# Reading a Helical Binder Against a BlaI/MecI/CopY Family Transcriptional Regulator

The target is a BlaI/MecI/CopY family transcriptional regulator, and the binder is a minibinder of 72 residues.

Target sequence: MGNFMDISKAEQEVMEKLWDQEDSIKQAQLLALFEADGKEWKRQTLNTFLSRLEEKGLVERKNRMVKAVYTREEYNYRQMKAAIDHMYEGRLSKFMAAFVKKNTINESEAKEVIRILEDS

Starting binder sequence: SPKKLIKKLKKFRSRVEKLFSGFKSPEGKFFFKMLTNLIDFQIHAIRKGNLPLYKPAASFLEEVLREFAKAQ

A model of the two together, with the target as the first chain:
């Protein structure tokens, strides 16, 4: 399904900044945003994170411009699907059995969720 | 209408937050994230006017809810 399973905390922070941009951003401008947030990242440090994210297919770089390959929503959707595949062999029923076993939901709450499905 | 559909999705998101945001188990936290991610992705797709992007996510949300109902 792709190599989205885990990214480091620093890599996540880089992705959050990129998702906040409407379009690609210069690497120097991206570094300045982190400096404004109080990070003490050197240029090489940011370059290392970007290279790792690029290798994972999450970032594109061209002519000193950087952008996220997927939107925040697309990334989250892909991560969720990959997690089901990895943990439960892509079988949603296995996940649901584990969820219900570990989490108590009363009948009224369950009916409310099901009713929303019927209304859609 | 795209605006009506987004309003329904936001209302559903609020109900999901009320019902599922408080679980402490890894499965409960993942279920909450799964529902909210699917809702947010659909809203994103509708705002972009991208039916090919919207329909698979809507279908998967229905499948998730159907499996939830079966497990009760």

Every structure here is predicted, and every verdict on binding comes from interface scores computed on those predictions, not from an experiment.

## 1. Phe31, Glu62 and Arg66

Isoleucine in place of Phe31, with leucine in place of both Glu62 and Arg66, is worth a look, because the set is predicted to impair binding badly. The starting design stays the best so far. Phe31, on the binder's second helix, lies against the target's Phe95, Met96 and Phe99. On the third helix, Glu62 touches the target's Leu117 and Arg66 only grazes it. With the changes, the model no longer places any of the three reliably. Losing the aromatic ring at 31 may contribute, but the round cannot separate the changes.

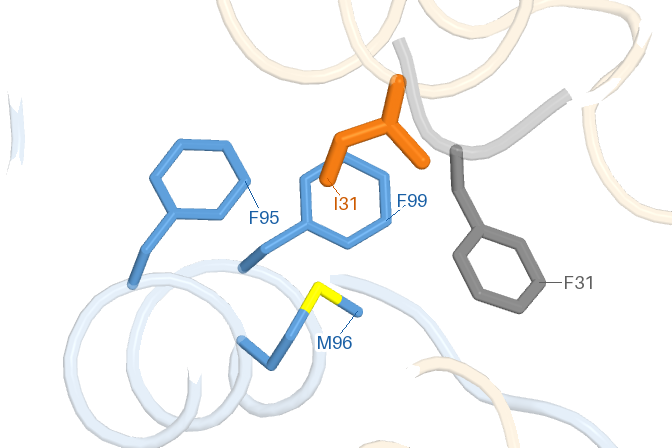
Isoleucine in place of Phe31, with the old side chain in gray, the new one in orange, and the target's Phe95, Met96 and Phe99 in blue. The close-ups each come from a single predicted structure, whose polar contacts are dashed; the text follows the consensus of the predictions, so the two can differ.

## 2. Phe60

Taken on its own, leucine in place of Phe60 appears to favor binding, with a large predicted gain, and it is carried forward. Position 60 is on the third helix. Phenylalanine there reaches the target's Met80, Lys81 and Ile84; leucine keeps Lys81 and Ile84 but gives up Met80. Nearby, the binder's Phe68 picks up the target's Ile114, while Arg15 lets go of Ile116. Perhaps the smaller side chain simply fits this spot better, since the count of neighbors alone would not predict so large a gain.

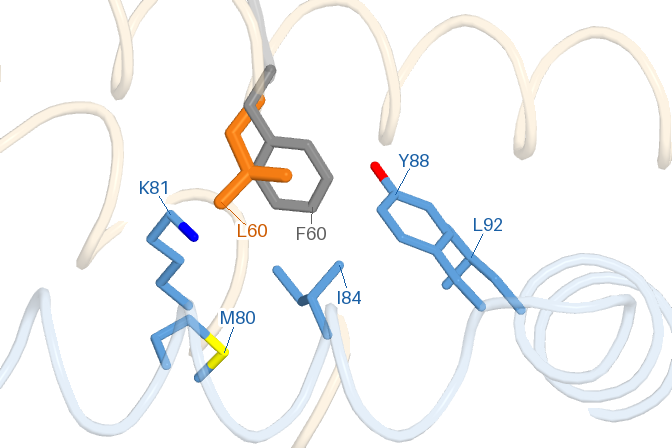
Leucine in place of Phe60, near the target's Met80, Lys81, Ile84, Tyr88 and Leu92.

## 3. Phe23 and Gln72

The binder bearing leucine in place of both Phe23 and Gln72 is predicted to outperform the best design so far, and both changes are kept. Phe23, in the loop after the first helix, touches the target's Phe99, Asn103 and Ile105; leucine holds only Phe99. At the binder's last residue, Gln72 meets the target's Ala110, and leucine adds Val100. A nonpolar side chain plausibly suits those two nonpolar neighbors better than glutamine does, though the gain belongs to the pair.

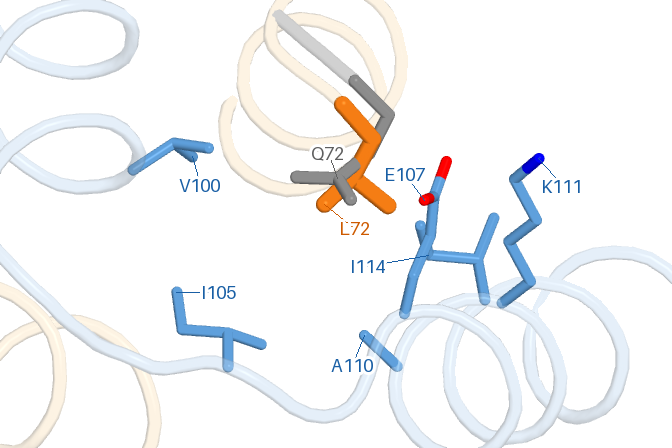
Leucine in place of Gln72, near the target's Val100, Ile105, Glu107, Ala110, Lys111 and Ile114.

## 4. Leu60, Phe68 and Leu72

According to the structural model, phenylalanine in place of Leu60, leucine in place of Phe68 and glutamine in place of Leu72 together decrease predicted binding severely, so none is kept. Two of these restore starting residues. Position 60 still touches the target's Lys81 and Ile84. Phe68, on the third helix, spans Met96, Phe99, Val100, Ala110 and Ile114; leucine loses Val100 and Ala110. Residue 72 also loses Val100. A likely factor is reduced nonpolar contact around Val100, but the shares of blame are unknown.

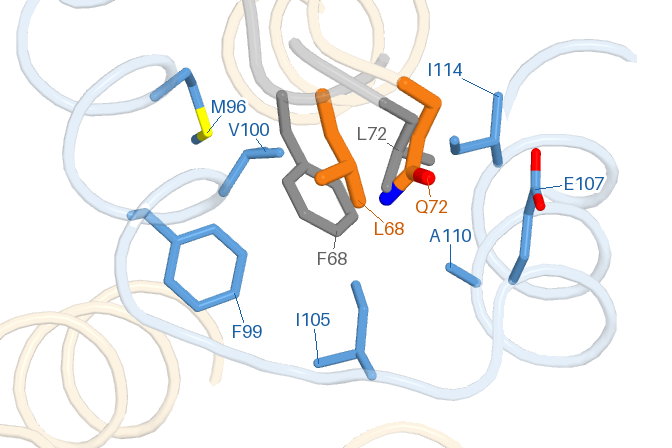
Leucine in place of Phe68 and glutamine in place of Leu72, near the target's Met96, Phe99, Val100, Ile105, Glu107, Ala110 and Ile114.

## 5. Lys11

With arginine in place of Lys11, the binder appears to match the best design so far, so the prediction gives no reason to adopt it. Position 11, on the first helix, has no steady contact with the target before or after. The swap also keeps the positive charge, which probably explains why so little happens.

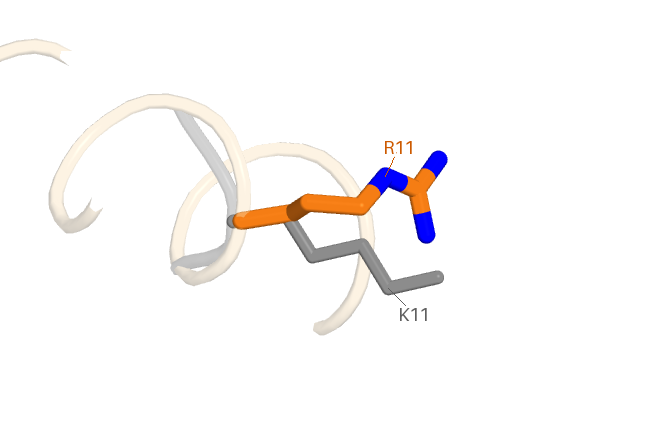
Arginine in place of Lys11, with no target residue close enough to be drawn.

## 6. Leu23, Phe31 and Leu38

Asparagine in place of Leu23, leucine in place of Phe31 and asparagine in place of Leu38 are, as a set, a heavy predicted loss for binding, and the set is dropped. Before the changes, Leu23 touches the target's Phe99, Phe31 covers Phe95, Met96 and Phe99, and Leu38, on the second helix, rests on Tyr77. Afterward, none of the three is placed with confidence. Putting polar asparagine beside aromatic target residues is a plausible problem, as is removing the ring at 31, but the three effects are not isolated.

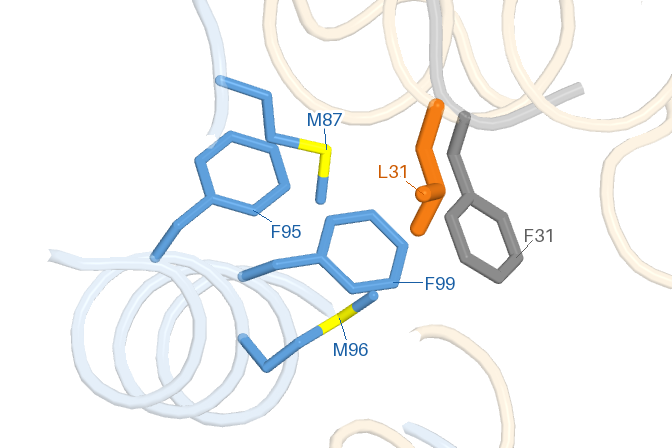
Leucine in place of Phe31, near the target's Met87, Phe95, Met96 and Phe99.

## 7. Asn37

Tyrosine in place of Asn37 is worth a look, because it doesn't move predicted binding noticeably; the best design so far is unchanged. Asn37, on the second helix, only brushes the target's Asn76 and Met80. Tyrosine makes firmer contact with both, and the binder's Phe30 newly touches the target's Met1 and Phe4. The extra contact earns nothing in the prediction, perhaps because this position tolerates side chains of different sizes.

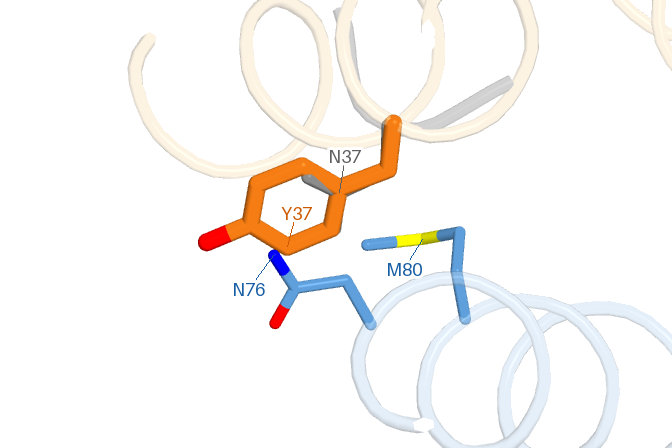
Tyrosine in place of Asn37, near the target's Asn76 and Met80.

## 8. Arg15 and Asn37

Taken together, glutamate in place of Arg15 and threonine in place of Asn37 appear to be binding-neutral in the prediction, and neither is kept. Arg15, on the first helix, forms a salt bridge with the target's Glu112. Glutamate cannot, and it merely grazes Val113 and Ile116. Threonine, meanwhile, settles against Asn76 and Met80. The lost charge pairing may be offset elsewhere, or may matter little; the pair cannot say which.

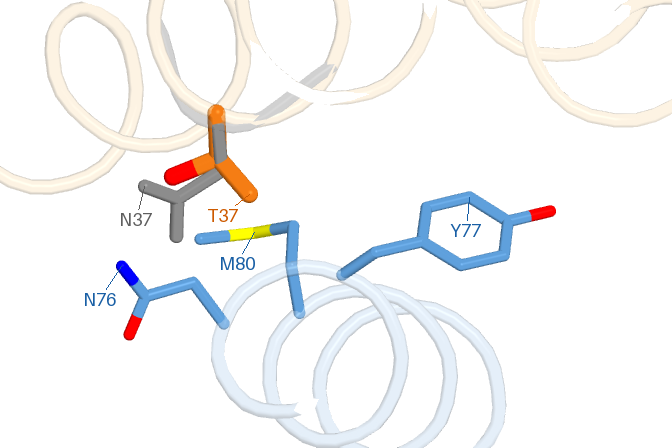
Threonine in place of Asn37, near the target's Asn76, Tyr77 and Met80.

## 9. Asp40 and Leu60

The binder bearing asparagine in place of Asp40 and alanine in place of Leu60 is predicted to underperform the best design so far, and the changes are left behind. Asp40, on the second helix, scarcely meets the target's Glu73, and asparagine does not meet it steadily. Alanine at 60 keeps Lys81 but loses Ile84, and the binder's Glu67 loses Met96. Alanine is probably too small to fill the space leucine occupies, though Asp40 changed as well.

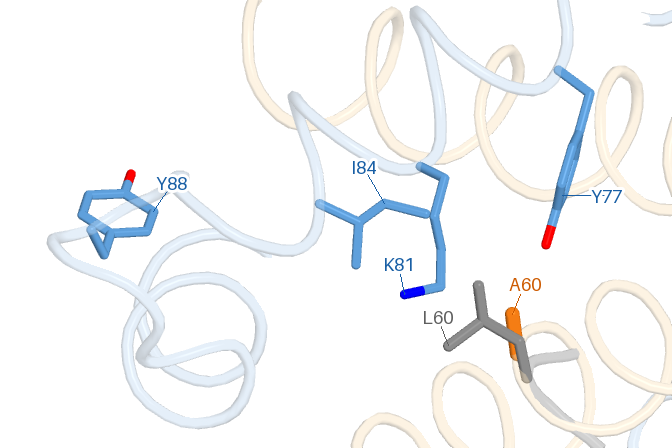
Alanine in place of Leu60, near the target's Tyr77, Lys81, Ile84 and Tyr88.

## 10. Pro56

According to the structural model, glutamate in place of Pro56 decreases predicted binding, and proline stays. At the start of the third helix, Pro56 hardly meets the target's Tyr77. Glutamate gains a hydrogen bond to Tyr77 and touches Lys81, an oppositely charged residue. On paper that looks favorable, so the contacts do not explain the result.

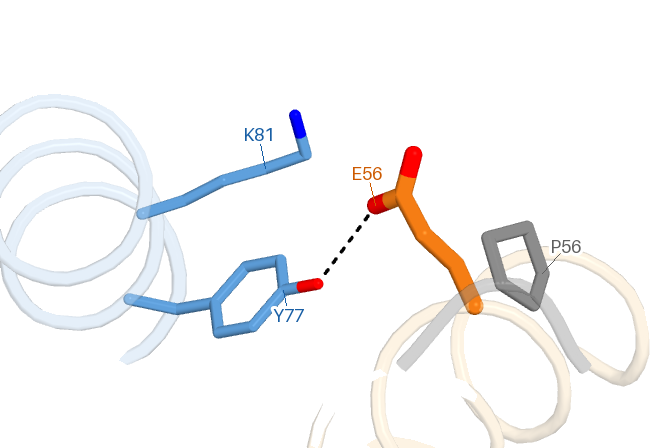
Glutamate in place of Pro56, near the target's Tyr77 and Lys81.

## 11. Glu27 and Phe31

With leucine in place of Glu27 and tyrosine in place of Phe31, the binder appears to underperform the best design so far by a wide predicted margin, and both are rejected. Glu27, at the start of the second helix, touches the target's Phe95 and Phe99 and forms a salt bridge with Lys102. Phe31 sits beside it on Phe95, Met96 and Phe99. Neither replacement is placed reliably. Leucine cannot pair with Lys102, which may be part of the loss; tyrosine's share is unclear.

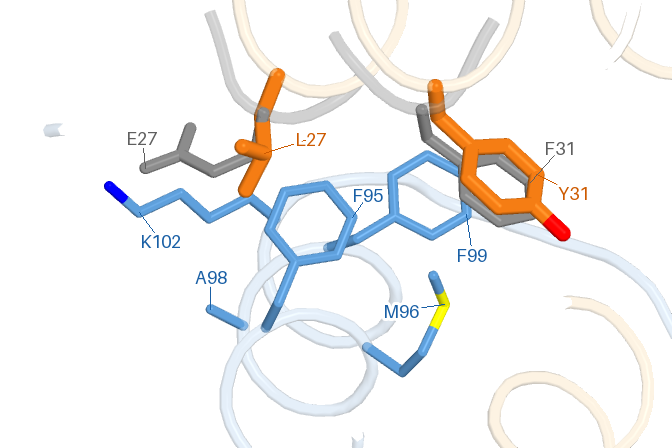
Leucine in place of Glu27 and tyrosine in place of Phe31, near the target's Phe95, Met96, Ala98, Phe99 and Lys102.

## 12. Ala71

Leucine in place of Ala71 is a large predicted loss for binding, and alanine is retained. Ala71, near the end of the third helix, touches the target's Met96 and Val100. Leucine keeps both and adds Ala97, yet neighboring contacts shift: the binder's Phe12 loses Val113, and Phe68 exchanges Ile114 for Val113. As this change stands alone, the result points to position 71 itself, where the added bulk probably crowds the interface.

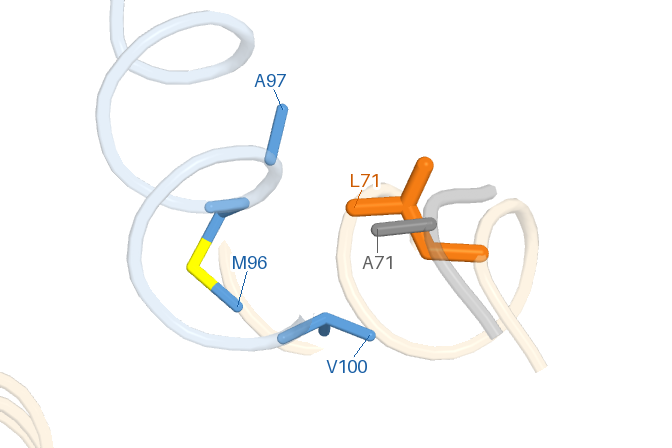
Leucine in place of Ala71, near the target's Met96, Ala97 and Val100.

## 13. Arg15

Phenylalanine in place of Arg15 is worth a look, because it is predicted to impair binding, and arginine remains. The salt bridge with the target's Glu112 disappears, replaced by contact with Glu112, Val113 and Ile116. Around it, the binder's Phe12 and Leu19 both lose Val113, and Phe68 loses Ala110. A large aromatic side chain likely displaces useful neighbors here.

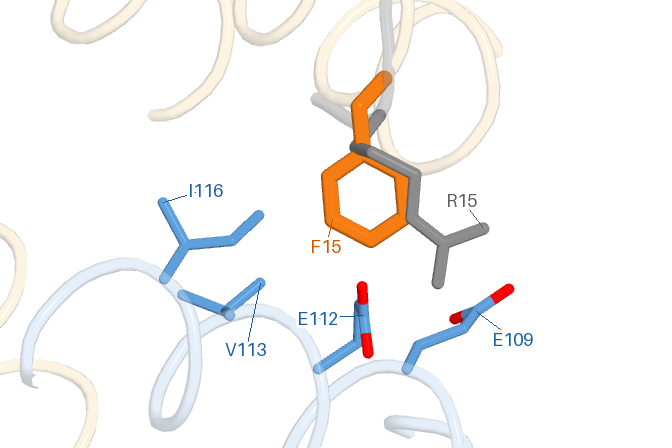
Phenylalanine in place of Arg15, near the target's Glu109, Glu112, Val113 and Ile116.

## 14. Leu19, Asn37 and Glu63

Taken together, valine in place of Leu19, valine in place of Asn37 and leucine in place of Glu63 appear to favor binding in the prediction, and all three are carried forward. Val19, on the first helix, keeps Leu19's contacts with the target's Glu109 and Val113. Val37 rests on Asn76 and Met80, which asparagine barely reached. On the third helix, Glu63 has no steady contact, whereas leucine meets Leu92. That nonpolar pairing may help, but the gain cannot be divided among the three.

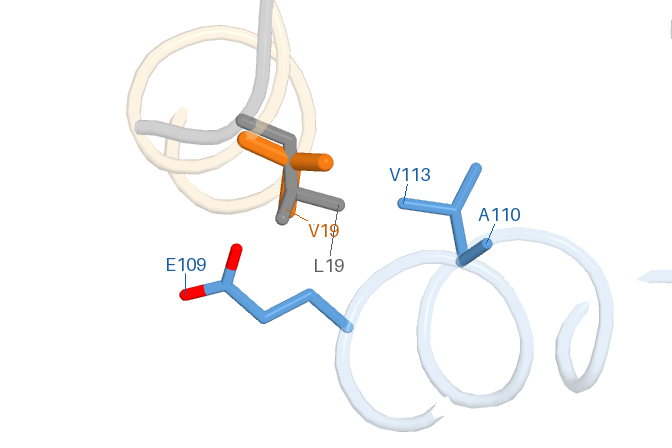
Valine in place of Leu19, near the target's Glu109, Ala110 and Val113.

## 15. His44 and Glu62

The binder bearing glutamate in place of His44 and threonine in place of Glu62 is predicted to perform like the best design so far, so it does not replace it. His44, on the second helix, touches the target's Thr71, Glu73 and Glu74 and hydrogen-bonds to Glu74. Glutamate instead hydrogen-bonds to Thr71, with its negative charge close to both target glutamates. Thr62 touches Leu117 more firmly than Glu62 did. Gains and costs may roughly cancel.

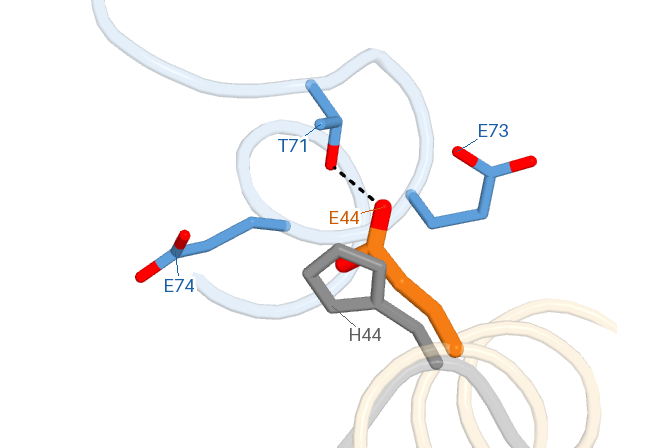
Glutamate in place of His44, near the target's Thr71, Glu73 and Glu74.

## 16. Arg15, Leu35 and Val37

According to the structural model, alanine in place of Arg15, isoleucine in place of Leu35 and threonine in place of Val37 together decrease predicted binding, and none is kept. Alanine holds Val113 but loses Glu112. Residue 35, on the second helix, has no steady target contact either way, and Thr37 keeps Asn76 and Met80. Elsewhere, the binder's Leu65 and Arg66 lose Leu117. The shortened side chain at 15 may matter, but it is not tested alone.

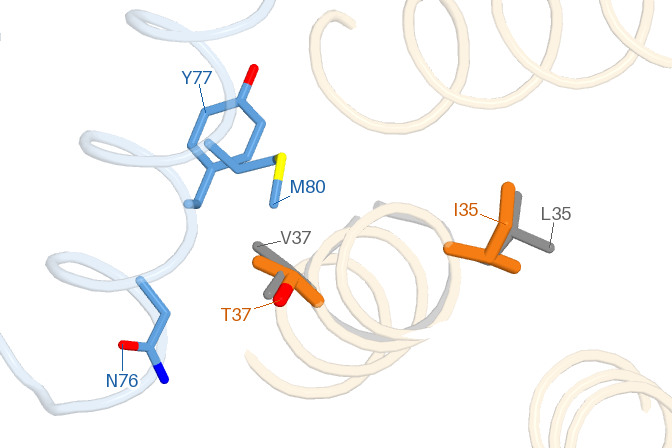
Threonine in place of Val37 and isoleucine in place of Leu35, near the target's Asn76, Tyr77 and Met80.

## 17. His44

With glutamate in place of His44, the binder appears to match the best design so far in predicted binding, so histidine stays. The hydrogen bond again moves from the target's Glu74 to Thr71, and Glu73 and Glu74 again face a like charge. Tested alone, the change suggests that the new hydrogen bond may offset the repulsion.

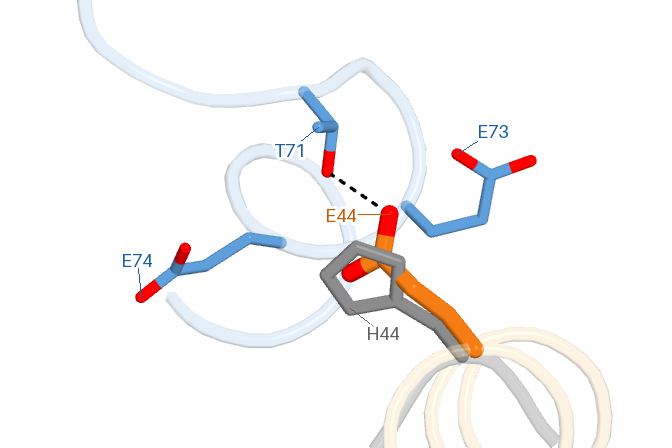
Glutamate in place of His44, near the target's Thr71, Glu73 and Glu74.

## The best design

The overall best is the design from round 14, predicted to bind far better than the start. It carries leucine at 23, 60, 63 and 72, and valine at 19 and 37.

Final binder sequence: SPKKLIKKLKKFRSRVEKVFSGLKSPEGKFFFKMLTVLIDFQIHAIRKGNLPLYKPAASLLELVLREFAKAL

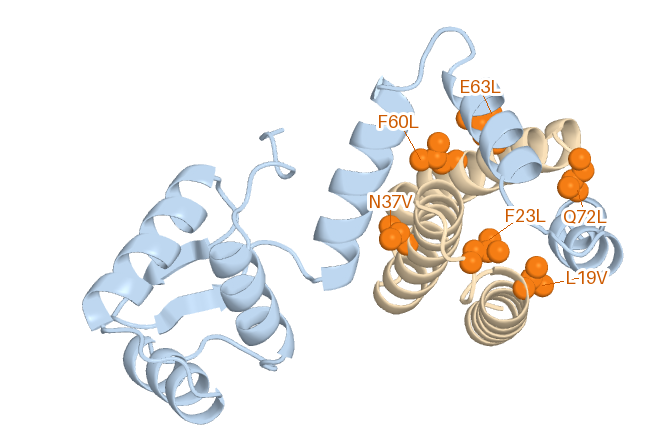
The whole final complex, with the target in pale blue, the binder in pale orange, and the side chains that differ from the start as orange spheres.

## What this target wants from a binder

The predictions favor a largely nonpolar surface with a few well-placed charges. At the center, Phe31 and Phe68 cover the target's Met96 and Phe99. Every set that replaces either one fares far worse, though always alongside other changes, so keeping both aromatics is the cautious choice.

Size matters at the third helix. Position 60 favors leucine: phenylalanine is clearly worse in the direct comparison, and alanine looks too small, though it was tried only in a pair. Position 71 favors alanine over leucine. Leucine at 63 and 72 is supported only within sets.

Among the charged residues, keep Glu27 opposite the target's Lys102, with the caveat that its replacement was never isolated. Avoid phenylalanine at 15; arginine is the safe choice, although glutamate was neutral in a pair. Proline at 56 is favored over glutamate for reasons the contacts do not show. Positions 11, 37 and 44 appear more forgiving, and new contacts there need not improve the prediction.